# Mutating a minibinder against a ChsH2 OB-fold protein

The target is a bacterial ChsH2 C-terminal OB-fold domain-containing protein. Its site combines strands bearing aromatic and other nonpolar side chains with loops that offer arginines and exposed backbone. The binder has 67 residues in two helices. All structures and effects here come from prediction, not measurement, and real binding may differ.

Target sequence: MTTFERPMPVKTPTTAPFWDALAQHRIVIQYSPSTDSYVFYPRVRAPRTLADDLEWREISGMGTLYSFTVARRPVGIHFADAVPQLLAIVEWDEGPRFSTELVNVDPAELAVGMRVRPVFCDYPEHDVTMLRYEPAANHD

Starting binder: GEEFEEQLQLLIEELQEPMQEMQQLLEKFANEDDPEKAKFYLQMMQMFQFGSIIEIIEEIIELIESQ

A model of the two together, with the target as the first chain:
Amino acid sequence: MTTFERPMPVKTPTTAPFWDALAQHRIVIQYSPSTDSYVFYPRVRAPRTLADDLEWREISGMGTLYSFTVARRPVGIHFADAVPQLLAIVEWDEGPRFSTELVNVDPAELAVGMRVRPVFCDYPEHDVTMLRYEPAANHD
Amino acid sequence: GEEFEEQLQLLIEELQEPMQEMQQLLEKFANEDDPEKAKFYLQMMQMFQFGSIIEIIEEIIELIESQ
Repeated sequence: MTTFERPMPVKTPTTAPFWDALAQHRIVIQYSPSTDSYVFYPRVRAPRTLADDLEWREISGMGTLYSFTVARRPVGIHFADAVPQLLAIVEWDEGPRFSTELVNVDPAELAVGMRVRPVFCDYPEHDVTMLRYEPAANHD
Repeated sequence: GEEFEEQLQLLIEELQEPMQEMQQLLEKFANEDDPEKAKFYLQMMQMFQFGSIIEIIEEIIELIESQ
């Protein structure tokens, strides 16, 4: 039995620039000149126009908390314990919405509309960096 | 017309990769015993639902309704 663990991001030619940038702690998403708008998740053609003109551009990742929920899993003796998650949709300043997890925050402090900033979470055993979010207020 | 059929075909093609990726993630999630890896796959599936599959389906609906 091999002990090798494959990295598990869904990395294809279409999505690779996003994941490769995250590994460098950069956020790079697509931009559509034909719609003058940013695009996420990565795709082949621009939304609505279907133009083959998408470009990759770096963004700051700053945004606002669009929605959140606390996801709890039942704890059972037959299964591994579930850890409650703070699930969120962040709306980037550039427009697209990004589904992620909130970290470094007490759930009681969360409010829709609050400013949030990126947190790069490295998982070297899976050869992936995940993009998560935290409140921006304590940084400036 | 011809433009409608071409646009619909492009949108159907746009769905193929994210649908295949979702299927692969579901299989990995179903077979994963490590809670941290399972959480990782679930987060990936959430990104596909909001960022590609749902949005492309909405584009198809809008295209059909514009006829």

Mutations always refer to the binder. Each variant is built on the baseline, the best design so far, and compared with it.

## E14K/E17F/F40I/F48N

In helix 1, E14 hydrogen-bonds to the backbone of target V44 and R45, and E17 to target T12 and T14. In helix 2, F40 contacts target M8, V128 and M130, and F48 target V10 and Y41. These mutations yield a much looser predicted binder. No reliable pose emerges, and no single mutation can be blamed.

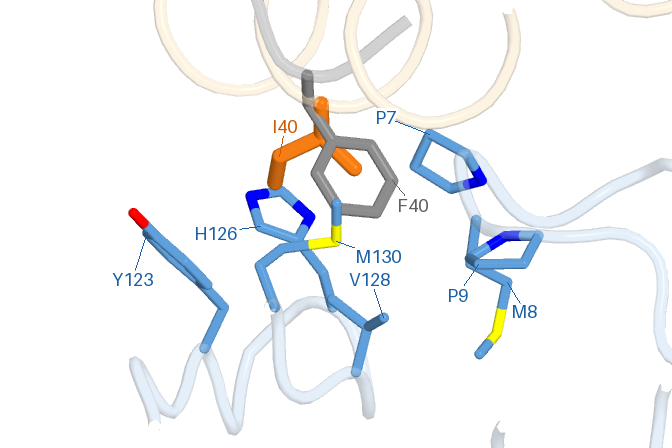
F40I near target M8, V128 and M130, with the old side chain gray, the new one orange and target residues blue. Each close-up shows one of several predicted models, with close polar atoms joined by dashes; the discussion ignores those that don't recur across predictions.

## K37R

K37, in helix 2, rests against target H126. Given K37R, the variant is expected to roughly equal the baseline. Arginine only grazes target T3, suggesting that the H126 contact is dispensable. The starting design stays.

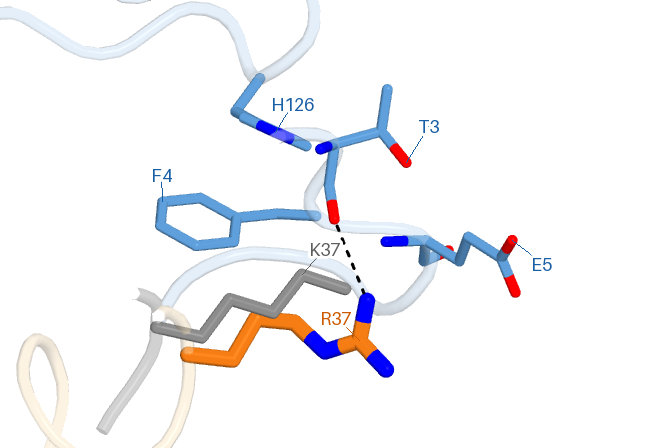
K37R beside target T3 and H126.

## Q7W/E17V/F40K/Q43S

Q7 contacts target L50, E17 the target threonines, F40 the patch around target M130, and Q43 target M130 and R132. This form is predicted to grip far less tightly. Its placement is uncertain, though lost hydrogen bonds and a charge on a nonpolar patch could both contribute.

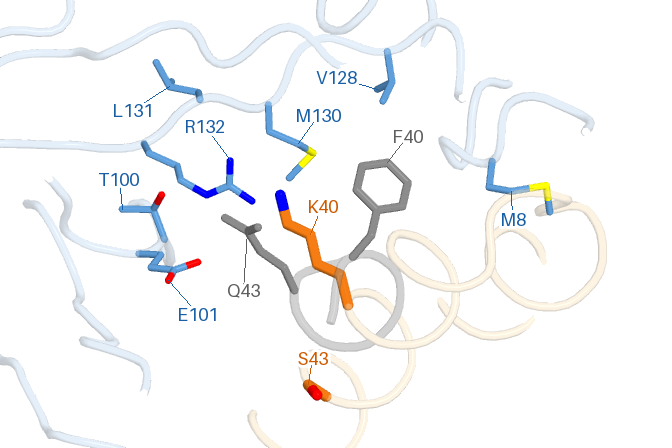
F40K/Q43S laid onto the earlier pose, near target M8, M130 and R132.

## E14Y

Besides bonding to backbone, E14 lies against target R43 and V44. The computed effect of tyrosine is unfavorable for binding. No dependable pose results; the ring probably cannot replace a carboxylate that accepts backbone hydrogen bonds.

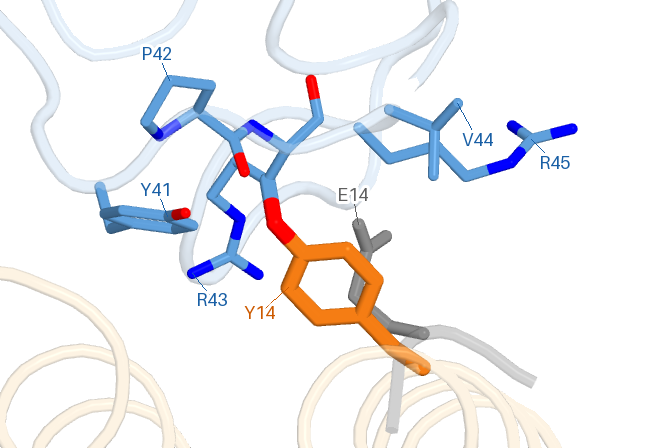
E14Y beside target R43, V44 and R45.

## K39R/F40L/M47I/F48I

Along helix 2, K39 forms a salt bridge with target E101, and F40 covers the target's M130 patch. M47 touches target W19, Y41 and F98, and F48 target V10 and Y41. Versus the baseline, this variant is predicted to bind far better, and all four mutations carry forward.

R39 now meets target F79, L40 target M8, Y123, H126 and M130, and I47 target F40 and F98, while I48 brushes target Y41. Binder E36 gains contacts with target Y123 and H126, and binder E14 a salt bridge with target R43. Compact aliphatic side chains may seat the helix better, but individual contributions are unresolved.

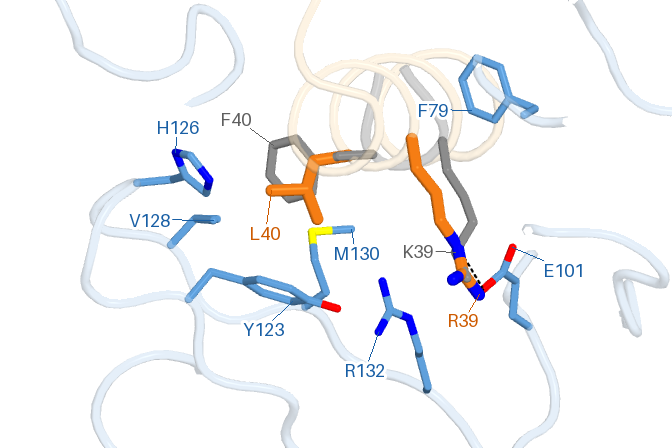
F40L/K39R with target F79, E101, Y123 and M130.

## R39V

R39 leans on target F79. With valine, predicted engagement fades sharply. V39 keeps no stable contact, probably because it is short and lacks the charge to attract nearby target E101.

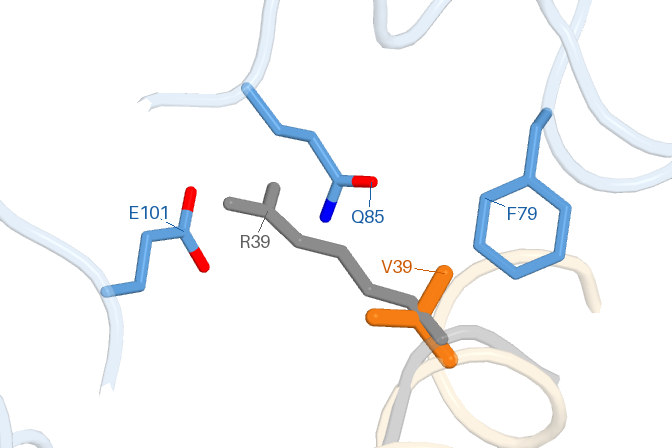
R39V with target F79, Q85 and E101.

## F29L/K37H/L40I/I47F

F29 has no steady partner; K37 touches target H126, L40 the target's M130 patch, and I47 target F40 and F98. The combination yields a looser binder in the model. H37 hydrogen-bonds to target H126 and F47 spreads over target F98 to T100, but I40 and binder Y41 and M44 lose target M8. That loss may outweigh the gains.

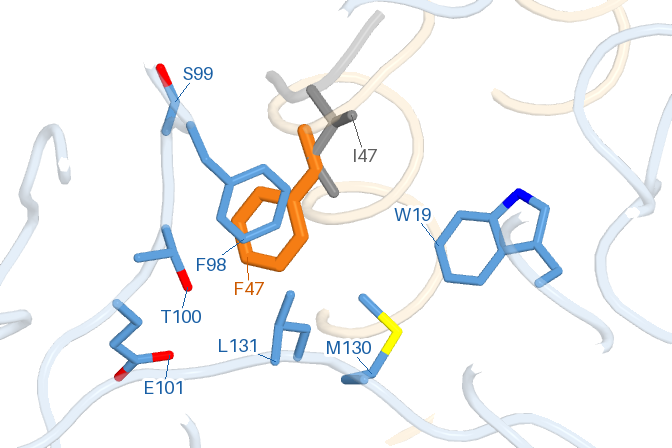
I47F near target F98, S99, T100 and M130.

## E17D/D33E/R39A/L40D

E17 bonds to the target threonines, loop residue D33 grazes target H78, R39 meets target F79, and L40 covers the target's M130 patch. The variant is expected to fall far short of the baseline. D17 loses its hydrogen bonds and A39 scarcely reaches the target. D40 pairs with target R132, apparently too little compensation for shortened side chains and a charge in nonpolar surroundings.

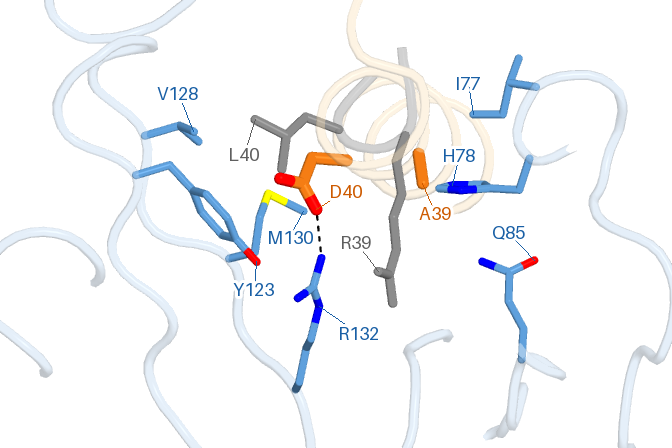
L40D/R39A with target Q85, Y123, M130 and R132.

## E14D

E14 bridges to target R43 and bonds to the backbone of target V44 and R45. The aspartate form grips less tightly in the prediction. D14 forms a salt bridge with target R45 but loses the backbone bonds, suggesting that reach matters as well as charge.

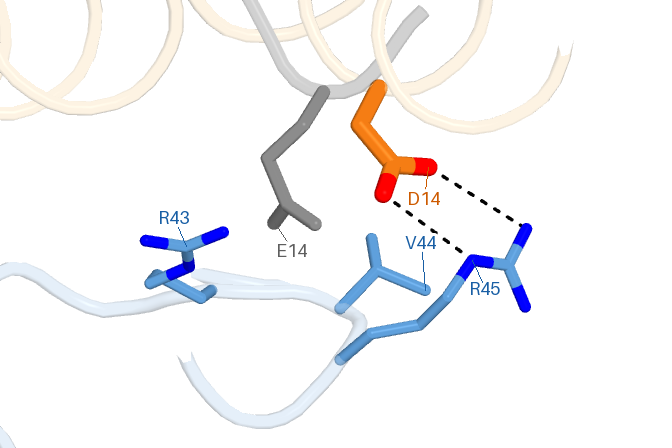
E14D beside target R43, V44 and R45.

## E14R/P35Y/L40M/G51F

E14 holds the target's R43 loop and L40 its M130 patch, while P35 and G51 skim target H78 and Y41, respectively. The modelled effect is strongly unfavorable. Y35 and F51 add packing, but R14 loses the backbone bonds and sits near target R43, and binder R39 leaves target F79. Charge repulsion is one plausible cause.

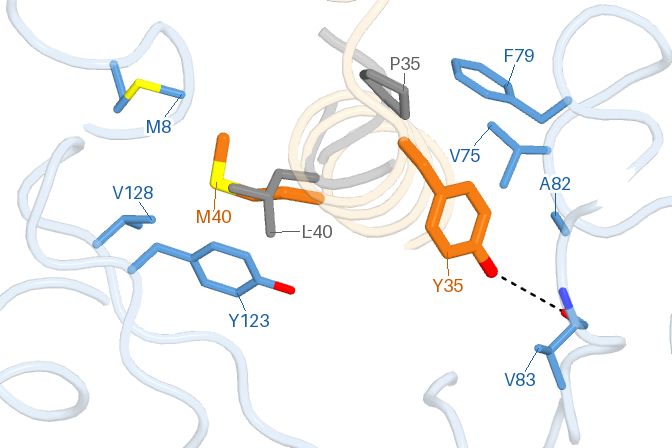
L40M/P35Y with target F79, A82, V83 and Y123.

## D33E/L40M/Q43D/E59L

D33 brushes target H78, and L40 occupies the target's M130 patch. Q43 hydrogen-bonds to target E101 and R132, and E59 engages target R43, P47 and R48. This variant is predicted to bind about as well as the baseline, which stays. M40 keeps similar packing, D43 pairs with target R132 while close to target E101, and L59 retains only target P47. The changes may be individually mild or may cancel.

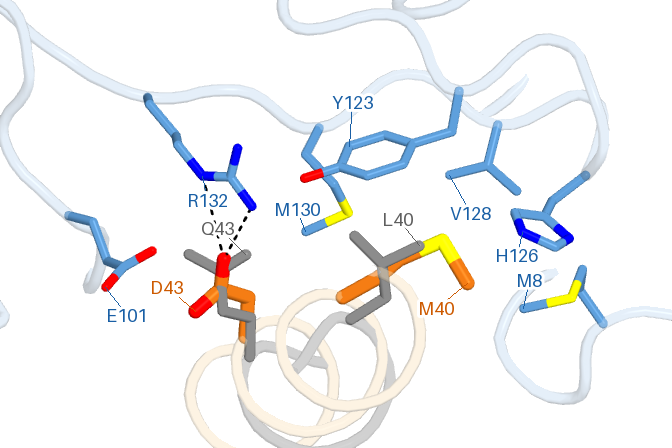
L40M/Q43D with target E101, Y123, M130 and R132.

## R39W

R39 lies against target F79. With tryptophan, predicted engagement fades. W39 touches target F79, Q85 and L87 and hydrogen-bonds to target E101, while binder E36 and L40 each give up a contact. Broader packing apparently cannot replace a flexible, positive side chain here.

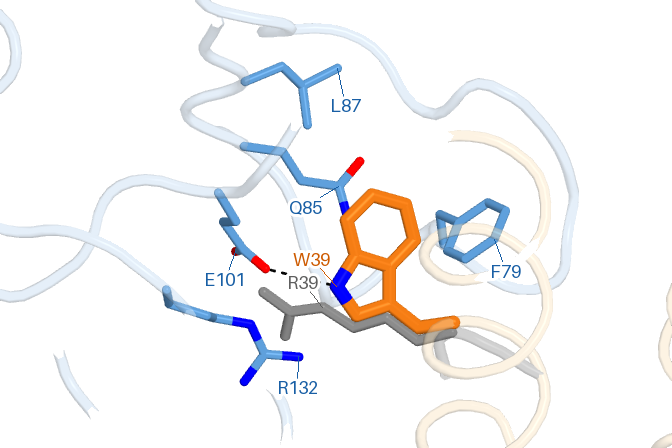
R39W among target F79, Q85, L87 and E101.

## F29Y/Y41I/Q43E/E59D

F29 lacks a stable contact, Y41 touches target M8, Q43 bonds to target E101 and R132, and E59 holds the target's R43 loop. Together the mutations yield a predicted binder roughly equivalent to the baseline, and are not adopted. Y29 reaches target H78, I41 and D59 keep their predecessors' partners, and E43 pairs with target R132 near target E101. Largely preserved contacts may explain the tie.

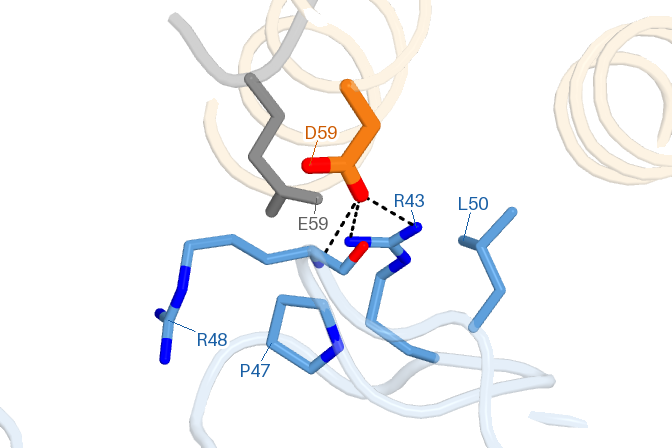
E59D beside target R43, P47 and R48.

## Y41I

Binder Y41, in helix 2, rests on target M8. Given Y41I alone, the variant is expected to surpass the baseline, and it becomes the new one. I41 still touches target M8. Binder Q43 trades its bond to target E101 for contact with target M130 and the L131 backbone, and binder E14 loses its salt bridge. The smaller side chain may let the helix settle, though the contacts do not clearly explain the gain.

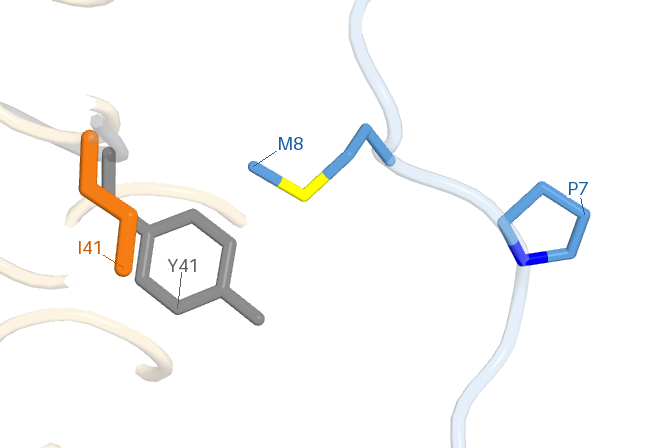
Y41I beside target P7 and M8.

## Q7R/E14D/S52R/E59D

Q7 touches target L50 and S52 target Y41, while E14 and E59 hold the target's R43 loop. This form is modelled to grip less tightly. R7 keeps its partner, D59 keeps its polar bonds, and R52 adds target T14, T15 and P42. D14 again loses the backbone bonds, a likely contributor given its result alone.

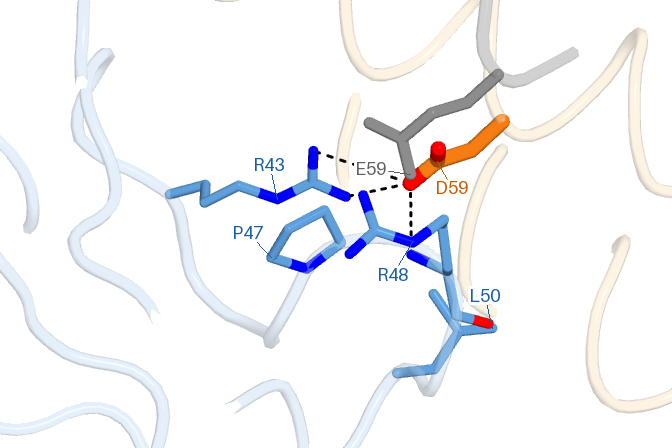
E59D with target R43, P47, R48 and L50.

## E21L/K37L/R39N/E59W

E21 contacts target T12 and K37 target H126. In this baseline R39 forms a salt bridge with target E101, as E59 does with target R43. The predicted effect is highly unfavorable. No trustworthy pose remains; removing both charge pairs may contribute.

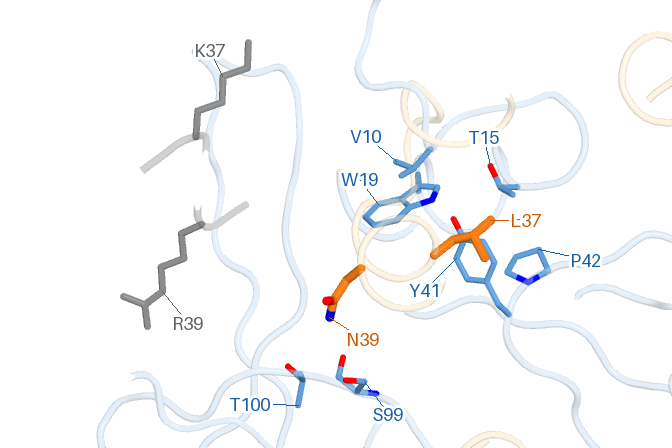
R39N/K37L laid onto the earlier pose, with target W19, Y41, S99 and T100.

## Q43E

Q43 touches target M130 and hydrogen-bonds to target R132 and the L131 backbone. Versus the baseline, Q43E is predicted to bind about equally well, and is not kept. A new salt bridge with target R132 may be offset by the lost backbone bond and repulsion from target E101.

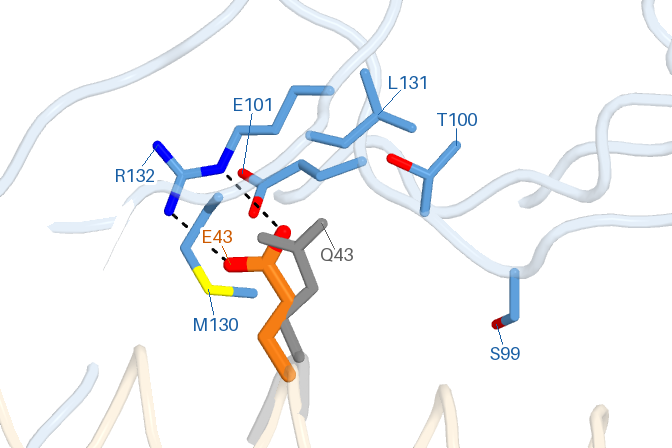
Q43E among target E101, M130, L131 and R132.

## The resulting design

The best design carries K39R/F40L/Y41I/M47I/F48I. It is predicted to bind far better than the start, with a confidently modelled interface.

Final binder: GEEFEEQLQLLIEELQEPMQEMQQLLEKFANEDDPEKARLILQMMQIIQFGSIIEIIEEIIELIESQ

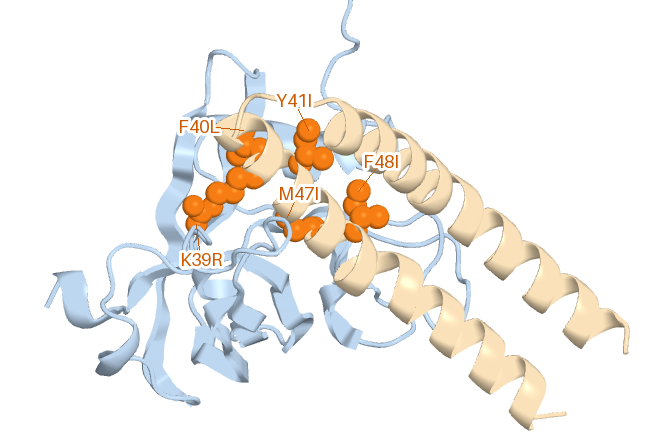
The final complex, with the target pale blue, the binder pale orange and side chains that differ from the start as orange spheres.

## What the target wants

The predictions favor glutamate at binder position 14, long enough to reach the backbone of target V44 and R45, and a long, positive side chain at 39, near target E101 and F79. Single mutations argue against aspartate or tyrosine at 14 and valine or tryptophan at 39.

Along binder helix 2, they favor aliphatic packing: L40 on target Y123, H126 and M130, I41 on target M8, and I47 and I48 against the target's aromatic cluster of F40, Y41 and F98. Of these, only I41 is supported in isolation. Position 43 accepts glutamine or glutamate, and 37 lysine or arginine.

Charge at binder position 40 appears only in far poorer combinations and seems best avoided. Bulk that merely adds contacts is no dependable route to tighter predicted binding.